A leucine flanked by arginines is the most distinctive residue of this site, a greasy spot on a strongly charged helix. The target is a heavy-metal resistance protein from Hymenobacter, or possibly one domain of it, and the binder is a 75-residue minibinder with two helices. Nothing here has been measured, so every structure and every effect on binding is a model's prediction.

Target: MKNVSAFFFFLVMLAGYVATADSGDQNELSARSTQLTRRMALRTPLNEGQYMKVRQLNMRLLAEVPAAQAQFSGDAAALDKQLAEVQARYEWDLATILWPRQMQAYTQAKADLMAFGNR

Starting binder: MSEAEERRSQRRLYLRLAAEEPPVNIQEFSLDAAQLRRAGKLTPEVEAQLRAELKQESEEFIREVKEKIAEIDAA

The two are predicted to dock like this:
């Protein structure tokens, strides 16, 4: 039981970012997006234009997870499926913003970015 | 965008990040604080400890940002 897929690990770490965010509390969503994006800016690294785009993408991500949890709270399989789609779309869109080398750096740094935001 | 233009853009971003002040609302910057508030367990003593941790984290972030700027300027 030592292997945790990058996909499962991503969802567990991301859930820490969004577990306390209320979809109606825009200040918490904005602050969480900024925290995540600041760490990404150091690790990929980002330039100024990429930062603005990634921050908006992170805002969407951090709103979608609690919405999925609310929509599928009684159906763990449906929730898992929805969160996988959210992650896939996020990483697809991120890859359109980042250069391939930056996207590789994102993948390597993902656990640290998620763990930092958990604080 | 050329490599030189990209480094200048990264440098402008990092200077902005180094100058930003964190908000005073700890729930915006600490997941632990937000979770504890929702549970009704965010006491003033716990909040003070979390603020100290956030301050240390912010200082570390600023230090890293300044290191990145220095790396760009040395290249």
């Amino acid at each position: 039981m030592k292997n945790v897929s990058a996909f499962f690990f991503f969802l567990v770490m991301l859930a820490g970012y969004v577990a306390t965010a209320d979809s109606g509390d825009q200040n918490e969503l904005s602050a969480r997006s900024t925290q995540l994006t600041r760490r990404m800016a150091l690790r990929t690294p980002l330039n100024e234009g990429q930062y603005m785009k990634v921050r908006q993408l992170n805002m969407r991500l951090l709103a979608e997870v609690p919405a999925a949890q609310a929509q599928f709270s009684g159906d763990a399989a449906a929730l898992d499926k929805q969160l996988a789609e959210v992650q896939a779309r996020y990483e697809w869109d991120l890859a359109t913003i980042l250069w391939p080398r930056q996207m590789q750096a994102y993948t390597q740094a993902k656990a640290d970015l998620m763990a930092f935001g958990n604080r | 965008m050329s490599e030189a233009e990209e480094r200048r853009s990264q440098r402008r971003l990092y200077l902005r990040l180094a100058a930003e002040e964190p908000p005073v609302n700890i729930q915006e910057f600490s997941l632990d604080a937000a979770q504890l508030r929702r549970a009704g367990k965010l006491t003033p003593e716990v909040e003070a400890q979390l603020r100290a941790e956030l301050k240390q984290e912010s200082e570390e972030f600023i230090r890293e940002v300044k290191e990145k700027i220095a790396e760009i300027d040395a290249a």

That leucine is target Leu42, and binder Tyr14, Phe61, Glu64 and Val65 gather around it. On one side, the early turns of the binder's first helix run past target Asn47, Glu48 and Tyr51. On the other, binder residues 27 to 31 lie near target Ala31, Arg32 and Gln35. A script picks the edits, and each mutant is compared with the working design, meaning the best one so far.

With E3D, S9L, L31M and E57L, predicted binding is sharply reduced. The model cannot place this mutant reliably, so only the old contacts offer clues. Binder Ser9 hydrogen-bonds to the backbone of target Glu48 and Leu31 touches target Gly16, while the two glutamates make little contact. Losing the serine hydroxyl is a plausible cost, though it isn't isolated.

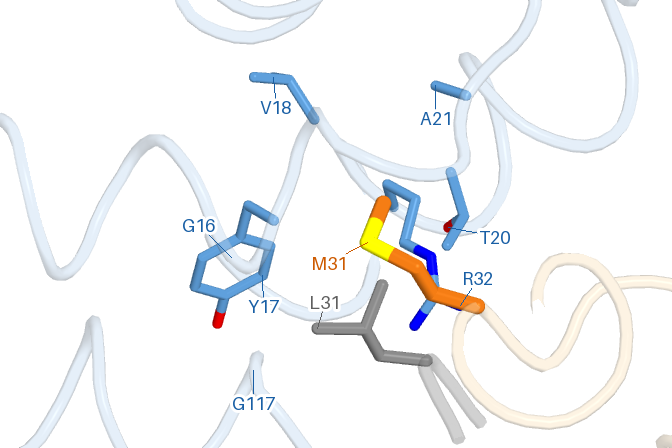
L31M is overlaid on the earlier pose near target Gly16, Tyr17 and Arg32, with the old side chain gray, the new one orange and target residues blue. The close-ups each come from a single predicted structure, whose polar contacts are dashed; a bond that most other predictions lack is treated as absent in the text.

The mutant with L13K, R16Y, E53Q and E57M is far less likely to bind, by the model. No dependable complex emerges. Binder Leu13 normally rests against target Leu46, Glu48 and Tyr51, and binder Arg16 pairs with that glutamate. Putting a charge into a largely hydrophobic contact while removing a salt bridge probably hurts.

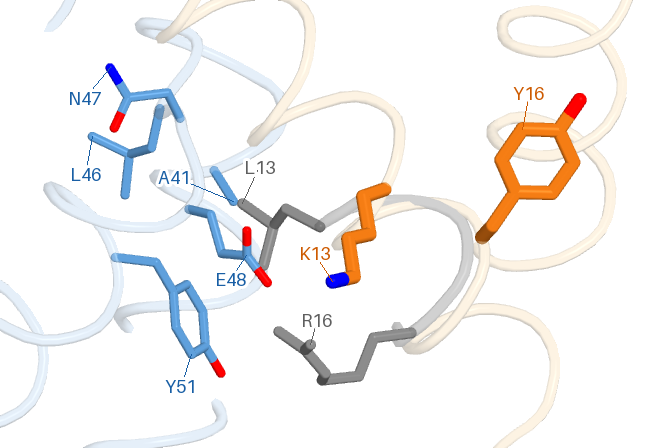
L13K and R16Y are overlaid near target Leu46, Glu48 and Tyr51.

S9A, Q10K and L31M together greatly reduce predicted binding, leaving the binder's position uncertain. Binder Ser9 and Gln10 both lie against target Asn47 in the working design. Alanine has no hydroxyl and lysine replaces a neutral amide with a charge, so either could upset this polar patch.

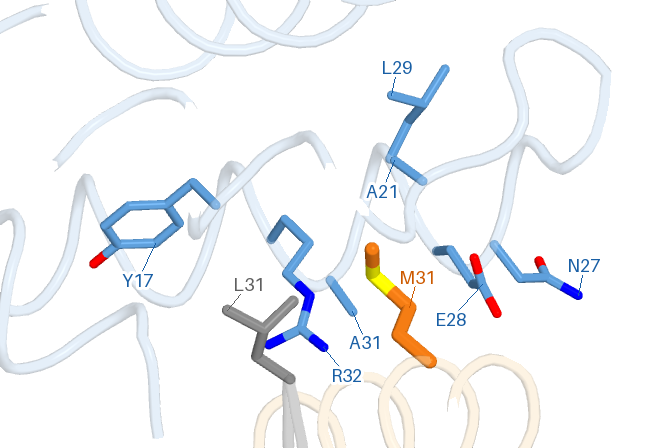
L31M is overlaid near target Tyr17, Glu28 and Arg32.

For S30E alone, predicted binding is much reduced. Binder Ser30 hydrogen-bonds to target Arg32 through its backbone, which glutamate could also do, and an acid near an arginine looks attractive on paper. Yet the model finds no convincing arrangement, and the old contact doesn't explain why.

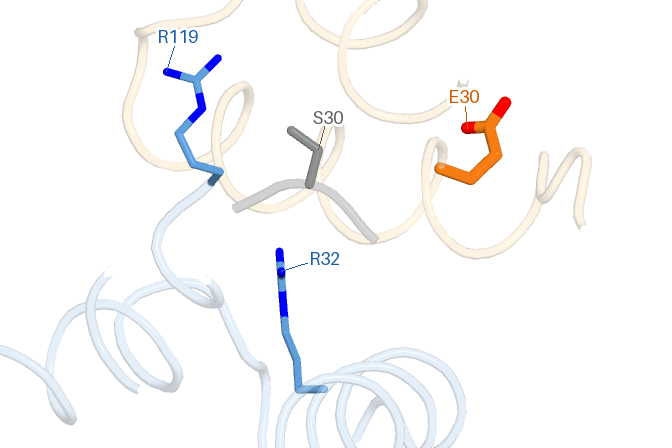
S30E is overlaid near target Arg32 and Arg119.

Combining S9N, F29L and E53D makes binding far less likely, by the model, with no trustworthy structure to inspect. Binder Phe29 lies across target Ala31 and Gln35, a surface leucine may cover less well. Asparagine may also be too long for the hydrogen bond that binder Ser9 makes.

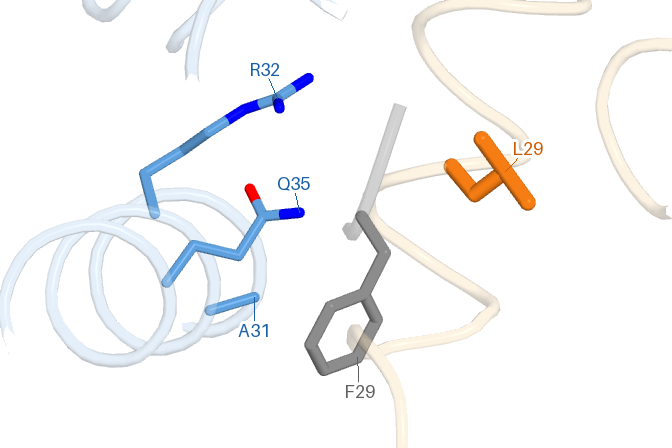
F29L is overlaid beside target Ala31, Arg32 and Gln35.

With R16K, E28M and E57F, predicted binding drops steeply and the docking is unresolved. Lysine keeps the charge of binder Arg16 but lacks its forked guanidinium group for pairing with target Glu48. Binder Glu28 touches target Ala31, and Glu57 only grazes target Arg39. The three effects can't be separated.

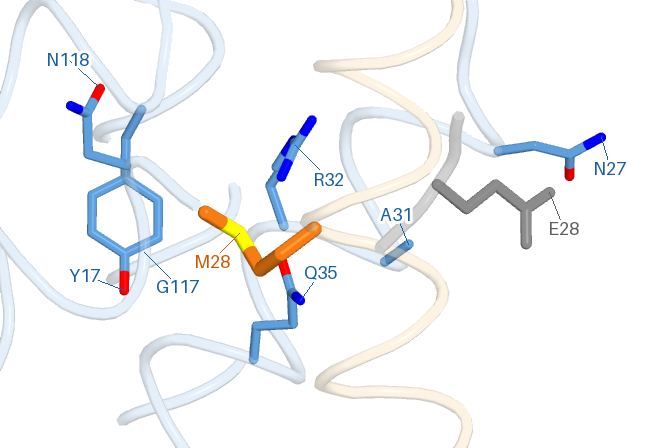
E28M is overlaid near target Ala31, Arg32 and Gln35.

The mutant carrying M1H, S30D, L31R and V65I has reduced predicted binding. The binder shifts, and its new Arg31 forms a salt bridge with target Glu28 but also approaches the like charge of target Arg32. Binder position 30 loses its hydrogen bond and Phe29 its packing, while Ile65 still meets target Leu42. New hydrogen bonds to target Asn47 and Arg38 apparently don't compensate.

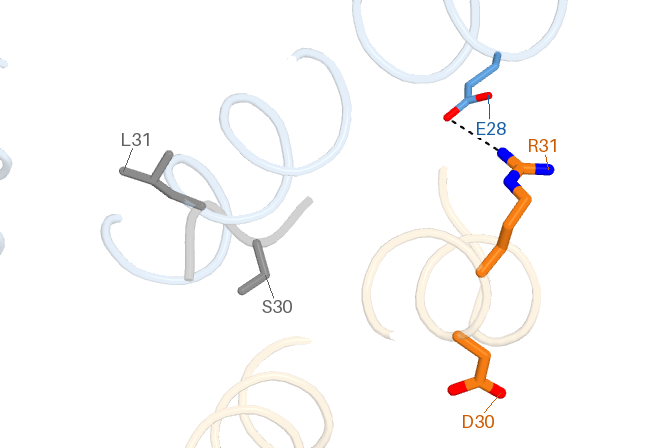
L31R and S30D appear with target Glu28, the old binder overlaid on the new pose.

V24Q on its own improves predicted binding and becomes the working design. Neither valine nor glutamine holds a steady target contact at this first-helix position. Elsewhere, binder Glu6 gains a hydrogen bond to target Asn47, and Phe29 leaves target Ala31. Glutamine suits a helix better than beta-branched valine, so the benefit may be indirect, but the contacts don't establish that.

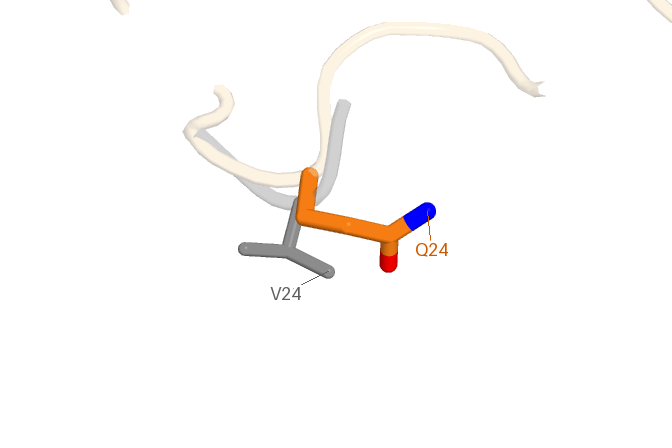
V24Q is shown with no target residue close enough to draw.

Adding E21S, L31V and Q35E leaves predicted binding greatly reduced, and the model settles on no clear complex. Of the three binder residues, only Leu31 has steady partners in the working design, now target Tyr17 and Arg32. That is too little to identify the cause.

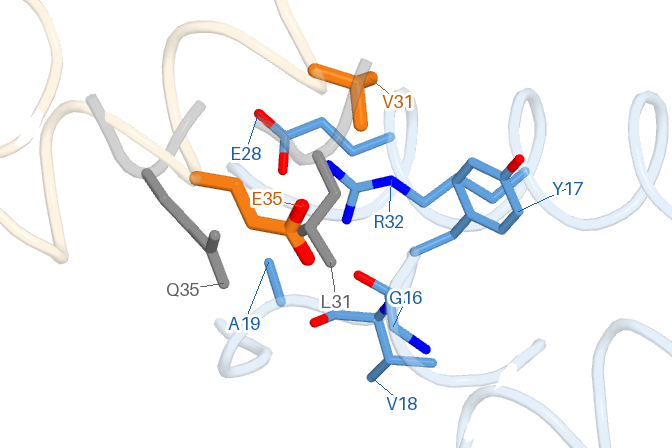
L31V and Q35E are overlaid near target Tyr17, Ala19 and Arg32.

With E6Q, L31V, D32E and Q35E, the binder is more likely to bind, by the model, and all four edits are carried forward. Binder Val31 nestles along target Gly16 to Ala19 as well as Arg32, and Glu35 hydrogen-bonds to the backbone of target Thr20. Binder Gln6 keeps its hold on target Asn47, Ser9 adds a hydrogen bond to target Glu48, and Glu32 has no steady partner. The previous mutant also had L31V and Q35E, so the accompanying edits evidently matter.

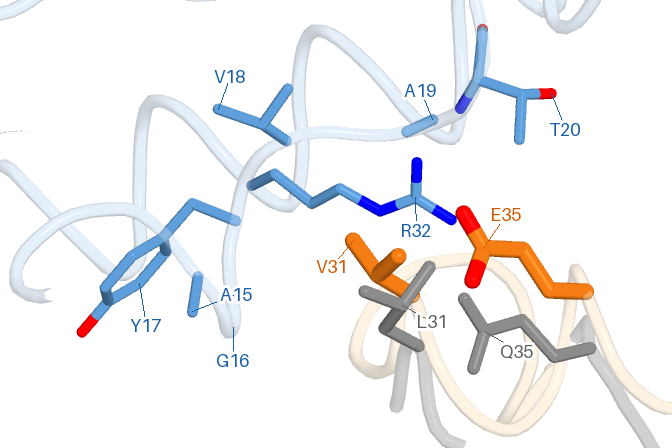
L31V and Q35E are shown beside target Ala15 through Thr20 and Arg32.

R38V, F61Y, E64D and K68Y cut predicted binding heavily, and no reliable placement results. Binder Arg38 bonds to target Ser23 and pairs with target Glu28, which a valine side chain cannot do. On the second helix, binder Glu64 touches target Leu42 and bridges to Arg43, where the shorter aspartate may fall short. Both new tyrosines could also disturb the fit around that leucine.

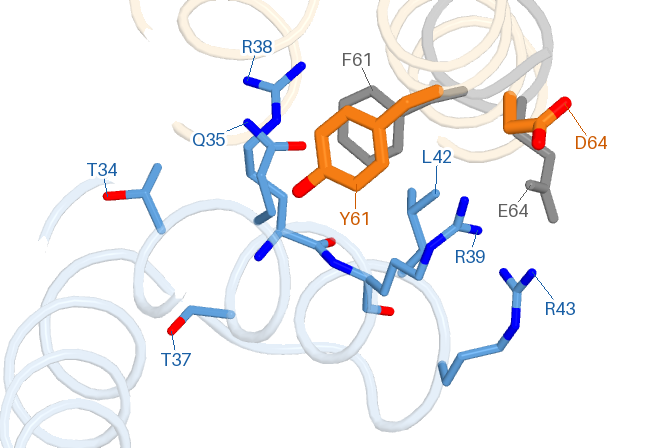
F61Y and E64D are overlaid near target Arg38, Leu42 and Arg43.

The model rates the E21S, S30R and K68R mutant much less likely to bind and cannot dock it with confidence. Binder Glu21 has no steady partner, Ser30 only brushes target Arg32, and Lys68 hardly reaches target Leu42, so the contacts offer no explanation. E21S has now appeared in two large losses, which is suggestive only.

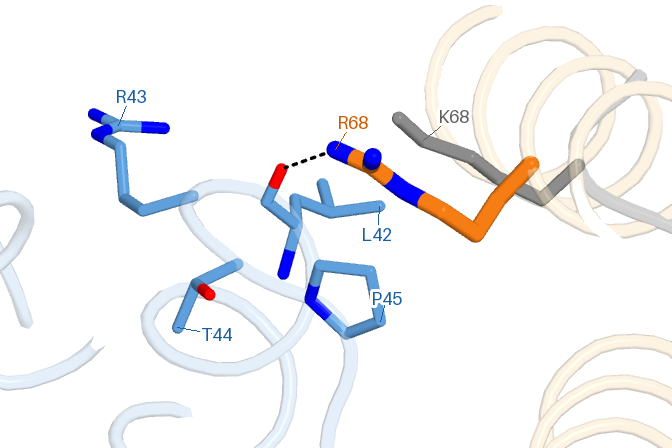
K68R is shown beside target Leu42 through Pro45.

Under Q6M, S9G and E57L, predicted binding is strongly reduced and the bound geometry is in doubt. The first two edits remove polar side chains from positions that hydrogen-bond to target Asn47 and Glu48, and glycine also tends to loosen a helix. Damage to that patch seems likelier than an effect at the peripheral binder Glu57.

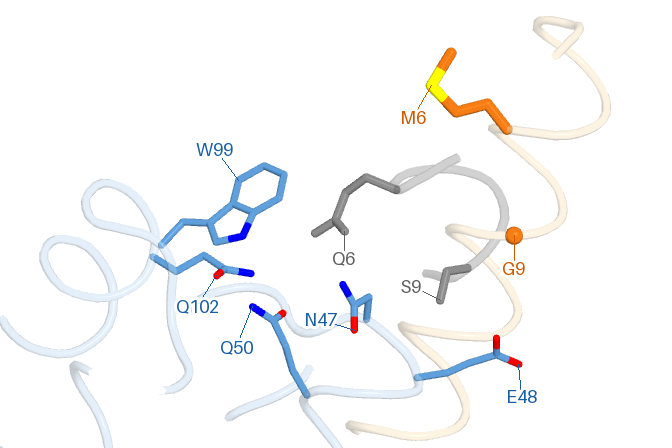
Q6M and S9G are overlaid near target Asn47, Glu48 and Trp99.

E28K, E35D, E57G and F61Y give a large reduction in predicted binding. Binder Tyr61 keeps the ring's contacts with target Arg38 and Leu42 and adds a hydrogen bond to that arginine's backbone. However, the binder shifts, its positions 28 and 35 disengage, and hydrogen bonds to target Asn47 and Arg32 disappear. The local gain seems outweighed by losses along the first helix.

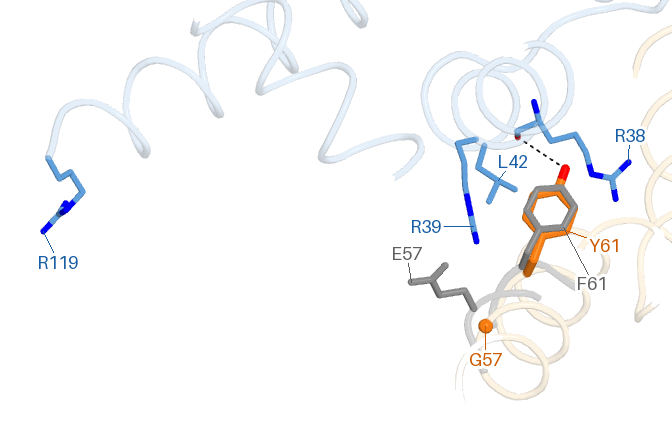
F61Y and E57G are shown with target Arg38, Arg39, Leu42 and Arg119.

The single edit E53D reduces predicted binding. Neither acid makes a steady target contact, so the interface doesn't account for it. Aspartate is a poorer helix former than glutamate and may weaken the binder's second helix.

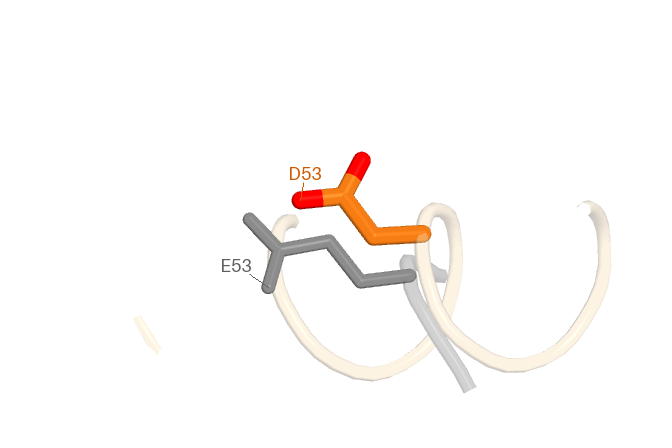
E53D is shown with no target residue in drawing range.

With R12W, F29H, F61I and I62S, binding is far less likely, by the model, and no credible complex appears. Tryptophan cannot replace the salt bridge from binder Arg12 to target Glu48. The binder also loses phenylalanines that rest on target Gln35 and on target Arg38 and Leu42, and serine at 62 might weaken its own fold. Any of these could contribute.

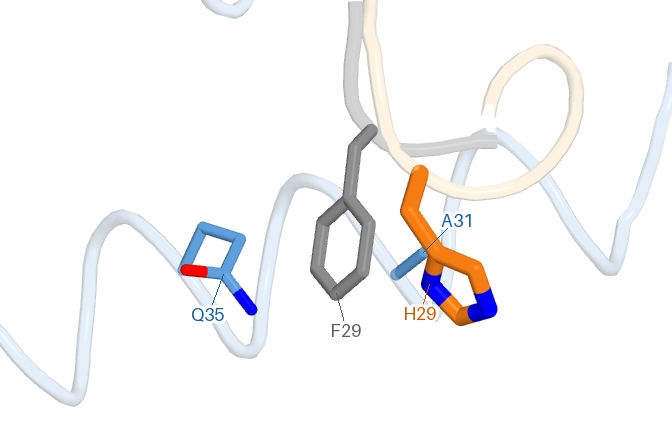
F29H is overlaid beside target Ala31 and Gln35.

For N25L, E28M and S30R, predicted binding is improved, and this mutant becomes the working design. Binder Glu28 had been lying against target Asn27 and Glu28, acid beside acid, whereas Met28 lies across target Ala31, Arg32 and Gln35. A flexible, uncharged side chain plausibly suits that surface better, although E28M and S30R each appeared in an earlier loss and neither earns sole credit. Binder Leu25 and Arg30 have no steady partners. Binder Glu21 takes over from Glu20 in pairing with target Arg38, and Gln24 now bonds to the backbone of target Ala31, while Gln27 loses its bond to target Arg32.

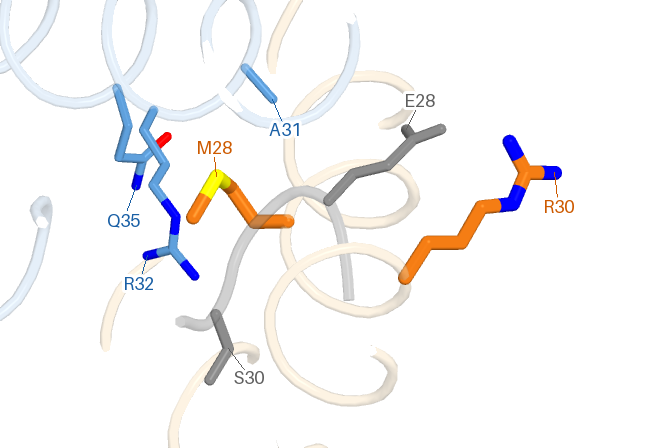
E28M and S30R appear with target Ala31, Arg32 and Gln35, the old binder overlaid on the new pose.

S9T, R12Y, E20L and E21D sharply reduce predicted binding, and the model loses track of where the binder sits. Binder Ser9 and Arg12 both hold target Glu48, so added branching and a lost charge may disturb that grip. Near target Arg38, one binder acid is removed and the other shortened, which could cost that salt bridge too.

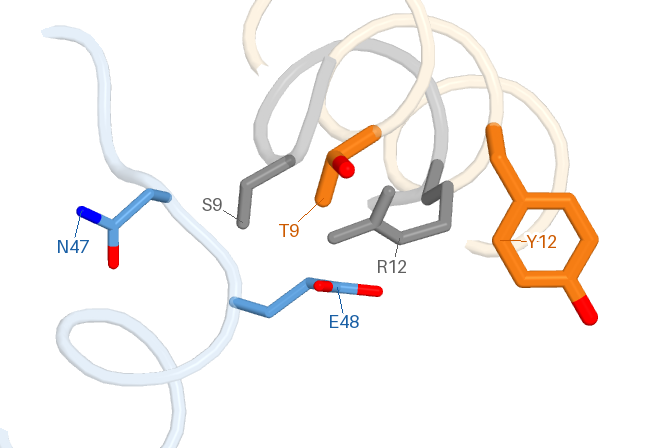
S9T and R12Y are overlaid near target Asn47 and Glu48.

The M1T, M28Q and F61D mutant is much less likely to bind, by the model. Binder Thr1 loses methionine's contact with target Trp99, and Gln28 retains only target Gln35. Binder Asp61 still touches target Leu42 but no longer Arg38, despite the opposite charge. Each edit trades hydrophobic surface for a polar group, which probably explains the loss.

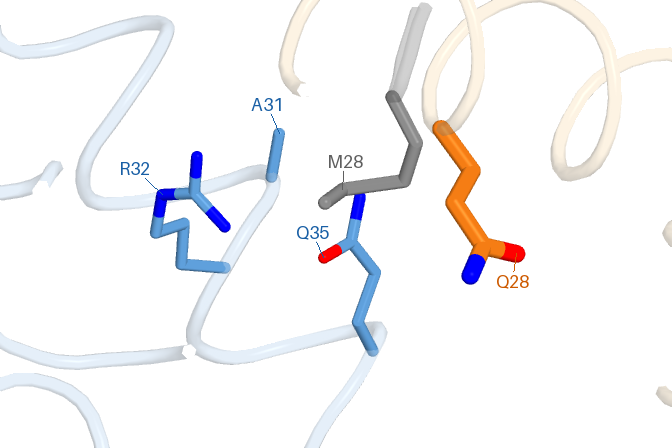
M28Q is shown beside target Ala31, Arg32 and Gln35.

The best design overall carries E6Q, V24Q, N25L, E28M, S30R, L31V, D32E and Q35E. Its predicted binding is greatly improved over the start, and the model is confident of its interface.

Final binder: MSEAEQRRSQRRLYLRLAAEEPPQLIQMFRVEAAELRRAGKLTPEVEAQLRAELKQESEEFIREVKEKIAEIDAA

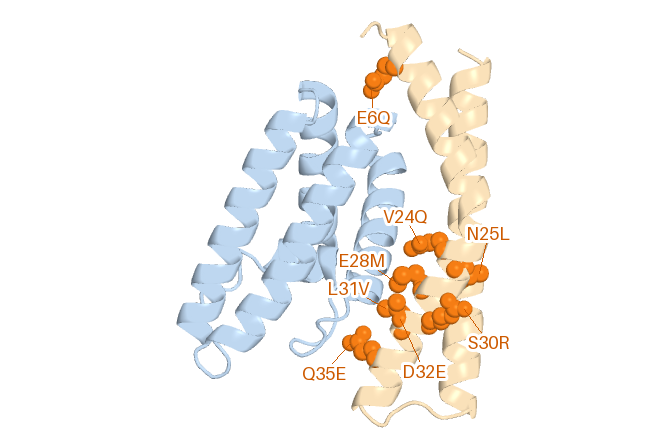
The whole final complex has the target in pale blue, the binder in pale orange and the side chains that differ from the start as orange spheres.

The predictions favor a binder that covers the target's hydrophobic spots and pairs with the charges around them. Target Leu42 takes aromatic rings at binder positions 14 and 61 and an aliphatic residue at 65, while target Tyr51 takes leucines at 13 and 17. Target Asn47 and Glu48 suit polar partners, namely glutamines at 6 and 10, a small hydroxyl at 9 and arginine at 12. Acids at binder 21, 35, 57 and 64 meet target Arg32, Arg38, Arg39 and Arg43 between them, and binder Arg38 answers target Glu28. Along target Glu28 to Gln35, the favored binder set is Gln24, Met28 and Val31.

The model disfavors mutants that replace binder Ser9, put a charge at 13 or 61, place an acid at 30, or remove or shorten salt-bridging side chains. Most of that evidence comes from grouped edits, since only V24Q, S30E and E53D are tested alone. The results at 24 and 53 suggest keeping good helix formers even where a residue has no steady contact with the target.